# Tuning a minibinder against an AlwI family endonuclease

The starting design was a 70-residue minibinder with three helices and one strand, modelled against an AlwI family type II restriction endonuclease from Campylobacter hyointestinalis.

Target sequence: MIYKDFLIEATMIKNKNQQLNAETTSIARHSKELQEKQKIEQRTMLIAPLIHWDVALFFKFCSKEFDSKLVPISIDAFLKLIENSPTLDCFRENYDVLINQLLLKNTDDYIDCINKTKW

Starting binder: RRRLEELRRQPPESRRFQLRALIEGLRLAAERSGGGGFEVRISDPSLYNISEAERRQIARFSEALAARLS

Predicted complex (target, then binder):
């Protein structure tokens, strides 16, 4: 195993300011650094009990602006993603489908998807 | 599949256990397959500070999940 193509950050932090200030920019910077260092497309996921609006908006913006795969999701959404993934490769494929769909949604639909498992 | 149903039935206050078990199962599956790796970063101390009994339960669930994904 030489390369890590999937960065997962897990937290129980529910506080909006803590999620936004401490987690989101740090994760996005780390993901971009790994992608540039390893010369491979990096997949990144932030998992928390609930994703706040401001955090969702930030990740949506960063994904579009940096053309990178950054998805925040709730624990419930994460569980659904695993349940629908009989193999690890399928998990990667389902993640790719998810982010492609998310980038086409307005922010309200984006948030429903990542918090309420609407896919 | 039974293990995932058991986890989904857990009360909301046990989400810490759910999250830890799921990410450990993914990490183990990736480690065993030799494919693309997962880097897991846990920034919340409550996800680190688990009892020995919780560690055993997480290990059992993680093993079952990794076996499924393999």

The binder's strand paired with the target's strand from F6 to A10, and the loop after it lay against target T11 and M12. The binder's helices, chiefly the second, covered a hydrophobic surface formed by target I75, F78, L79 and I82. All structures and binding effects described here were computed, not measured.

## 1. R41S

Binder R41, on the strand, made backbone hydrogen bonds with target I8 and A10 and a salt bridge with E9. With serine there, predicted affinity was essentially unchanged. S41 kept the backbone pairing and hydrogen-bonded to E9, suggesting that the salt bridge was dispensable. The starting design remained the current lead.

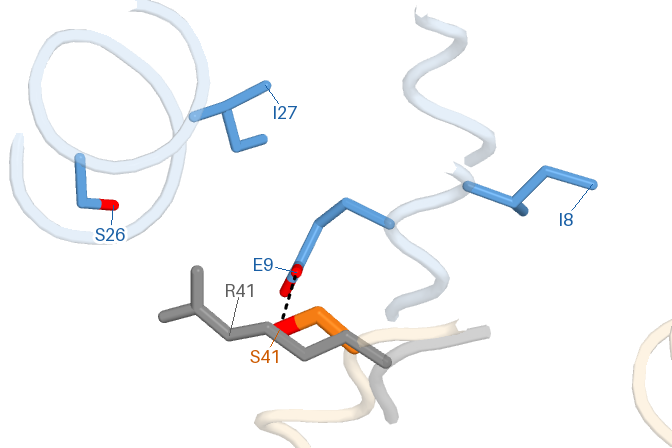
R41S near target I8 and E9, with the old side chain in gray, the new one in orange and target residues in blue. Only one of the repeated predictions is pictured each time, with dashes for its possible hydrogen bonds; the text follows the consensus of the predictions, so the two can differ.

## 2. L4V

In the binder's first helix, L4 rested against target L79, I82 and E83. Shortening it to valine made little difference to predicted binding. V4 had no consistent contact with the target, so the leucine had probably contributed little. The substitution was not kept.

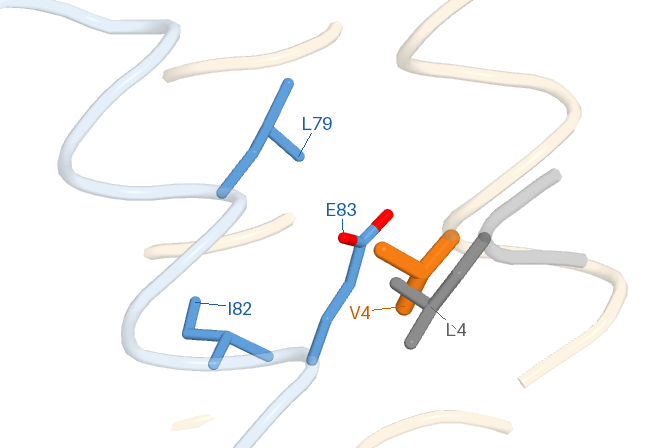
L4V beside target L79, I82 and E83.

## 3. L19K

Binder L19, in the second helix, sat among target A10, I47, I75 and F78. Lysine was predicted to impair binding severely, and the variant was dropped. The complex could not be modelled reliably, but burying a charge among these nonpolar residues was the likely problem.

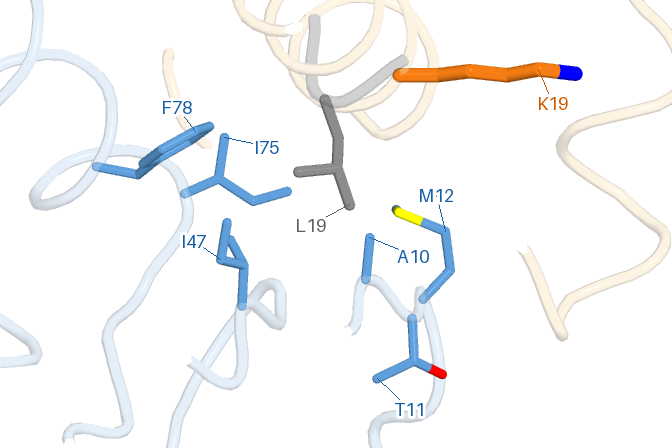
L19K overlaid on the earlier design's pose, near target A10, I47, I75 and F78.

## 4. F38Y/L65M

On the binder's strand, F38 nestled against target F6, I8, L88 and F91, while L65 in the third helix touched target I82. The pair left predicted affinity about level and was not adopted. Y38 kept the ring's contacts and added hydrogen bonds to the backbone of target L88 and R92, and M65 still reached I82. Both apparently preserved enough hydrophobic character.

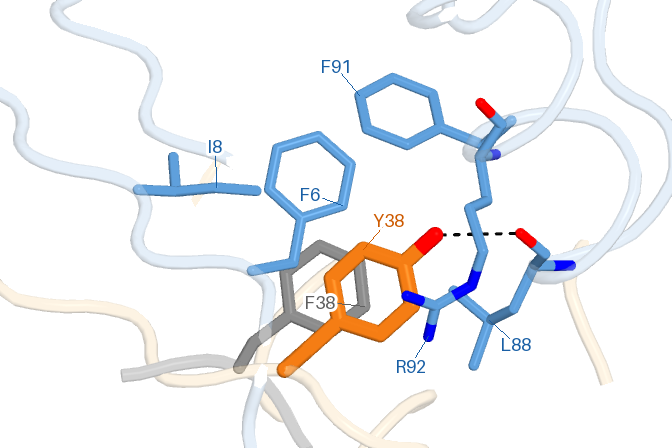
F38Y among target F6, I8, L88, F91 and R92.

## 5. R16L/L69R

Binder R16, in the second helix, lay against target M12, and L69, near the end of the third, met target T87. This variant was expected to be a much weaker binder and was discarded. No trustworthy pose emerged, so neither substitution could be singled out, although a new charge near the target's hydrophobic surface may have been costly.

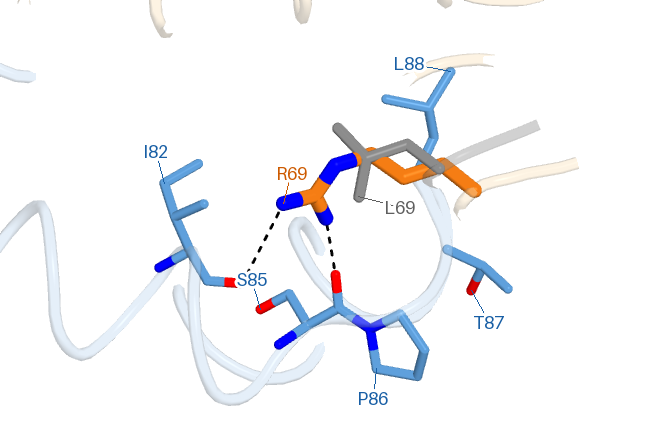
L69R near target I82, S85, P86, T87 and L88.

## 6. V40I/L65V

V40 on the binder's strand only grazed target I8, and binder L65 leaned on target I82. Predicted affinity increased, making this variant the current lead. Both new residues kept the old contacts, while binder R68 now lay against I82 and L69 reached I82 and S85. A smaller residue at 65 may have let the third helix settle differently, but the two substitutions were not tested apart.

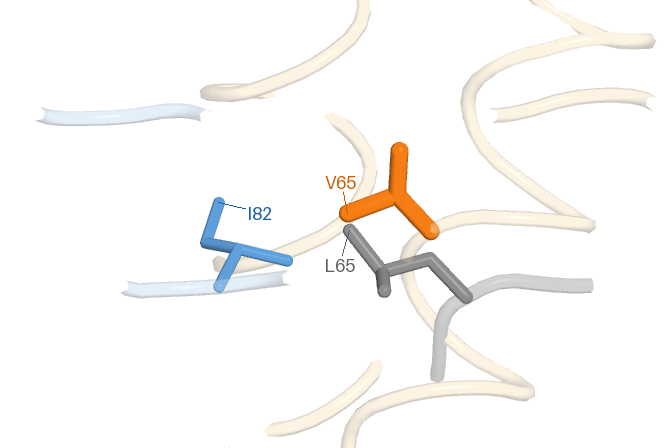
L65V next to target I82.

## 7. V65F

The binder's newly installed V65 contacted only target I82. Phenylalanine caused a large decrease in predicted affinity, so valine stayed. F65 still touched I82, but binder L22 and R68 no longer packed against that residue. A rigid ring probably crowded a space that had accommodated valine, leucine and flexible methionine.

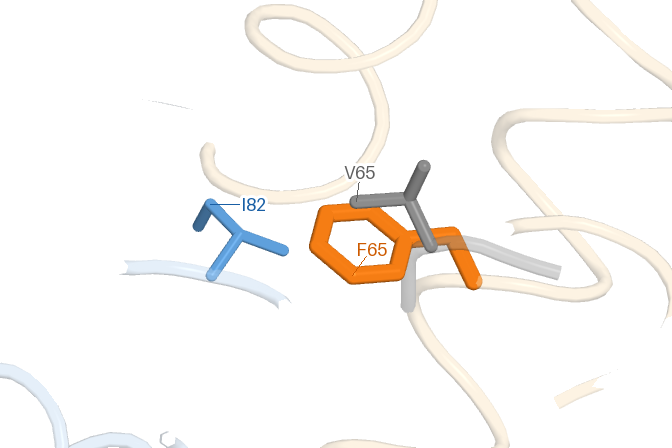
V65F next to target I82.

## 8. D44F/L47G

In the loop after the binder's strand, D44 hydrogen-bonded to target T11 and the backbone of M12 and I13, while L47 covered target A10, T11 and M12. Together, the substitutions were predicted to impair binding and were rejected. F44 touched only M12, G47 lost hold of the target, and the pose shifted, breaking the salt bridge from binder R8 to target E83. Losing both polar and hydrophobic anchors plausibly loosened the loop.

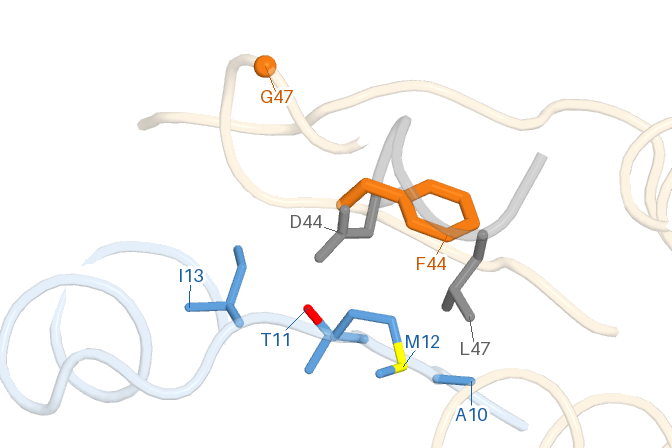
D44F and L47G alongside target A10, T11, M12 and I13.

## 9. I50F

Further along that binder loop, I50 had no lasting contact with the target. The phenylalanine variant was expected to be a stronger binder and became the current lead. F50 also stayed clear of the target, and the only addition was a backbone hydrogen bond from binder F38 to target K4. The contacts did not readily explain the gain.

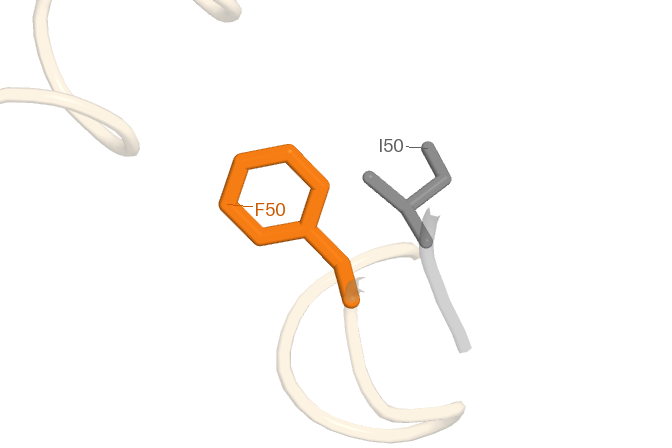
I50F, with no target residue close enough to be drawn.

## 10. R16F/L47V

Binder R16 touched target M12, and binder L47 lay across target A10, T11 and M12. Predicted affinity decreased, and the current lead stood. F16 retained the M12 contact, but V47 fell out of touch with the target, and binder D44 lost its hydrogen bond to T11. Valine may have been too short, though F16 could also have contributed.

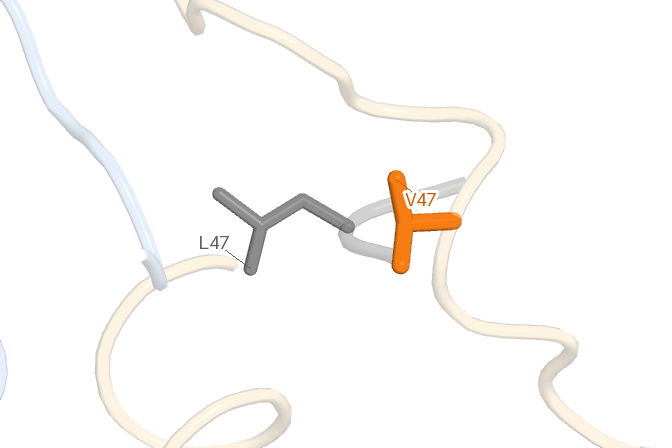
L47V, with the old binder overlaid on the new pose and no target residue near enough to show.

## 11. L47F

This time binder L47, with its contacts to target A10, T11 and M12, was changed alone. Phenylalanine was predicted to impair binding greatly, so leucine was retained. F47 made no stable target contact, and the hydrogen bond between binder D44 and target T11 again disappeared. Since smaller residues had also lost contact, the site appeared to need leucine's shape as well as its hydrophobicity.

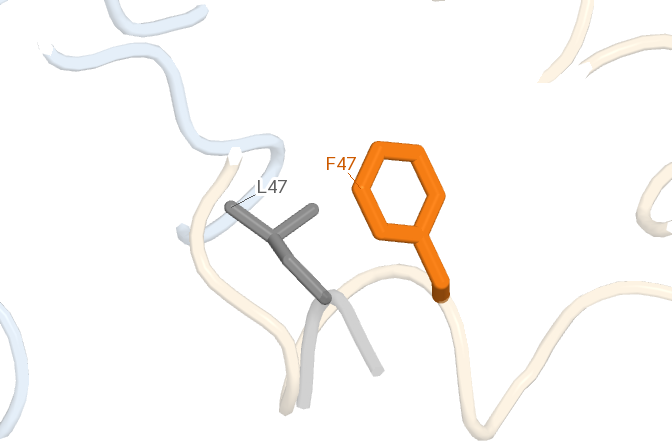
L47F, with the old binder superimposed on the new pose and no target residue within drawing range.

## 12. R41S

In the current lead, binder R41 touched target L7 as well as pairing with I8 and A10 and forming its salt bridge with E9. Serine again left predicted binding much the same and was not kept. S41 gave up L7 but preserved the backbone bonds and hydrogen-bonded to E9, suggesting that the long side chain added little.

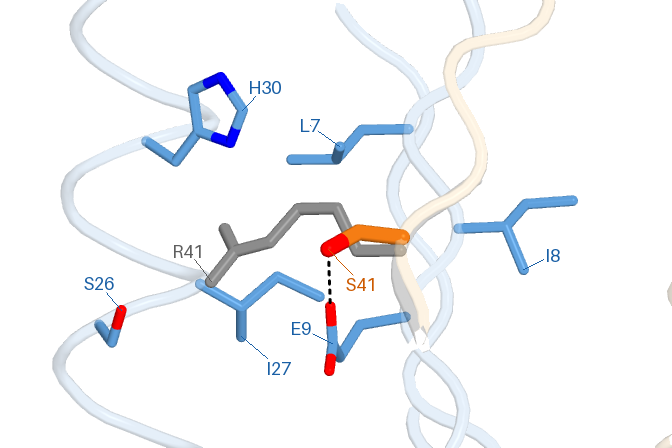
R41S near target L7, I8, E9 and H30.

## 13. R41K

Lysine next replaced binder R41, offering the same charge where arginine had contacted target L7 and E9. Predicted affinity held steady, and arginine stayed. K41 kept only the backbone bonds to target I8 and A10. Those bonds were common to all three residues tried, so they were probably what mattered here.

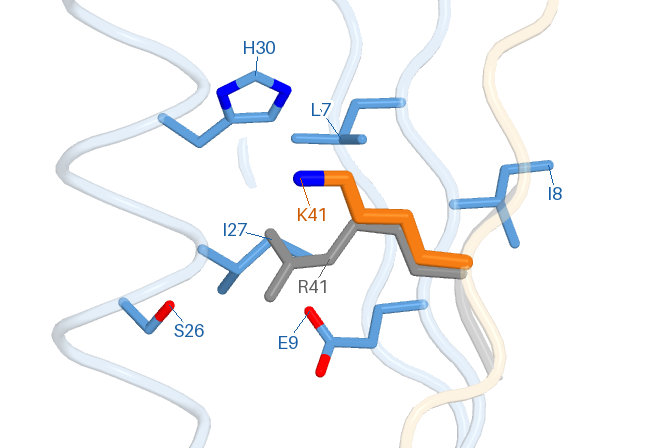
R41K near target L7, I8, E9 and H30.

## 14. L69W

By now binder L69 was tucked against target I82, S85, L88 and F91, with a backbone hydrogen bond to L88. The tryptophan variant was expected to be a weaker binder and was set aside. W69 gained target P86, T87 and a hydrogen bond to the S85 backbone, but lost F91 and the bond to L88. The bulky ring probably could not sit where leucine had.

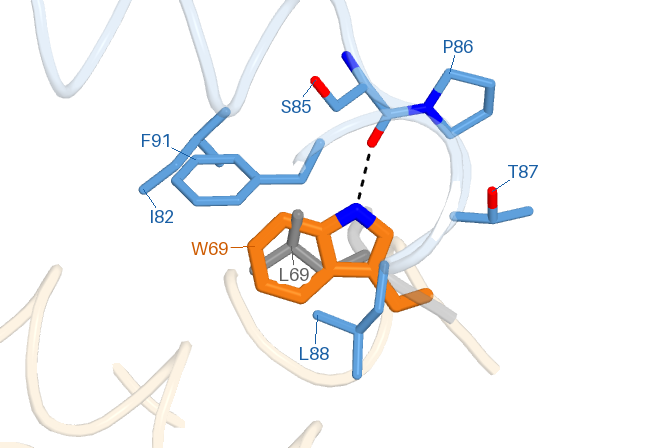
L69W among target I82, S85, P86, T87, L88 and F91.

## 15. F38D/L47Q

Binder F38 occupied the site lined by target F6, I8, L88, F91 and R92, and binder L47 covered target A10, T11 and M12. Predicted affinity decreased sharply, and neither substitution was kept. D38 moved to target I2 and Y3, close to the like charge of D5, while Q47 touched only M12. Binder G37 also lost its backbone pairing with target D5 and F6. Polar side chains likely suited these hydrophobic sites poorly, though their separate costs were unresolved.

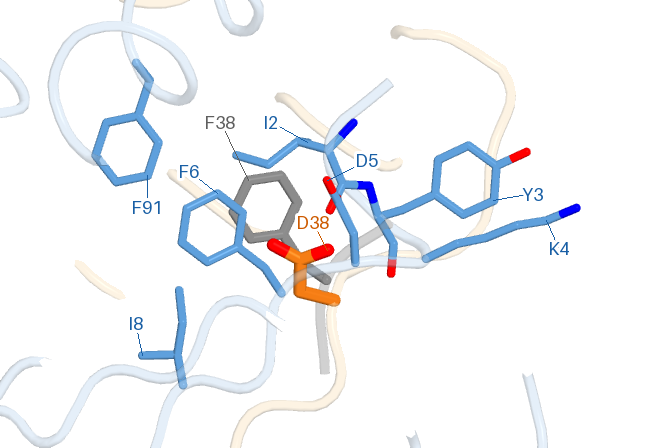
F38D near target I2, Y3, D5, F6, I8 and F91.

## 16. Q10M/R68K

Binder Q10, in the loop after the first helix, made no regular target contact. R68, in the third helix, touched target I82 and P86 and hydrogen-bonded to the backbone of E83. The pair was predicted to improve binding and was carried forward. M10 remained off the interface, while K68 kept the hydrogen bond and lay against E83 instead of I82 and P86. These small changes did not clearly explain the gain or assign it to either substitution.

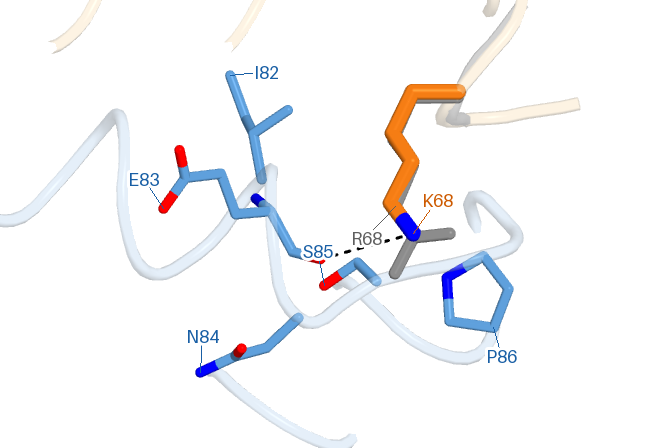
R68K beside target I82, E83, S85 and P86.

## What the predictions favor for this target

The best design combined Q10M, V40I, I50F, L65V and R68K. It had a confidently modelled interface and was expected to be a far stronger binder than the starting design.

Final binder: RRRLEELRRMPPESRRFQLRALIEGLRLAAERSGGGGFEIRISDPSLYNFSEAERRQIARFSEAVAAKLS

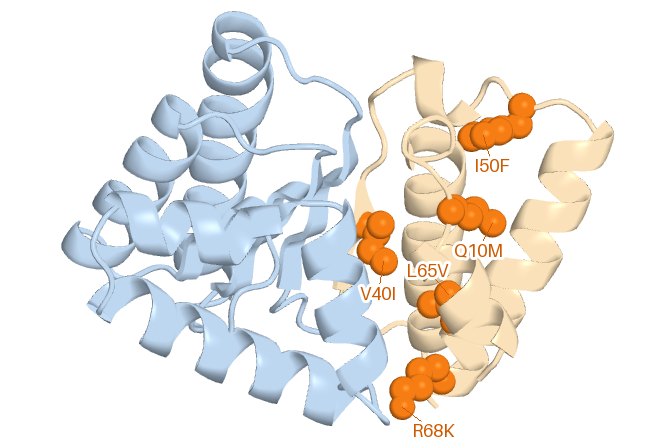
The final complex, with the target in pale blue, the binder in pale orange and side chains that differ from the start as orange spheres.

The predictions favored a binder strand paired with the target's backbone from D5 to A10, with well-fitted hydrophobic residues around it. In the binder, that meant leucine at 19 against target A10, I47 and I75, an aromatic ring at 38 against F6, I8, L88 and F91, and leucine at 47 across A10, T11 and M12. Near target I82, they favored a compact aliphatic residue at binder position 65 and leucine at 69.

Binder L22, I23 and L26 covered target F78, and R8 and R15 formed salt bridges with target E83 and D76, though none was varied. Binder D44 supplied hydrogen bonds to target T11 and M12, while positions 4 and 41 tolerated the changes tried.

The models argued against a charge at binder position 19, bulky rings at 47, 65 or 69, and, from paired substitutions only, a charge at 38 or 69 and a shortened or polar residue at 47.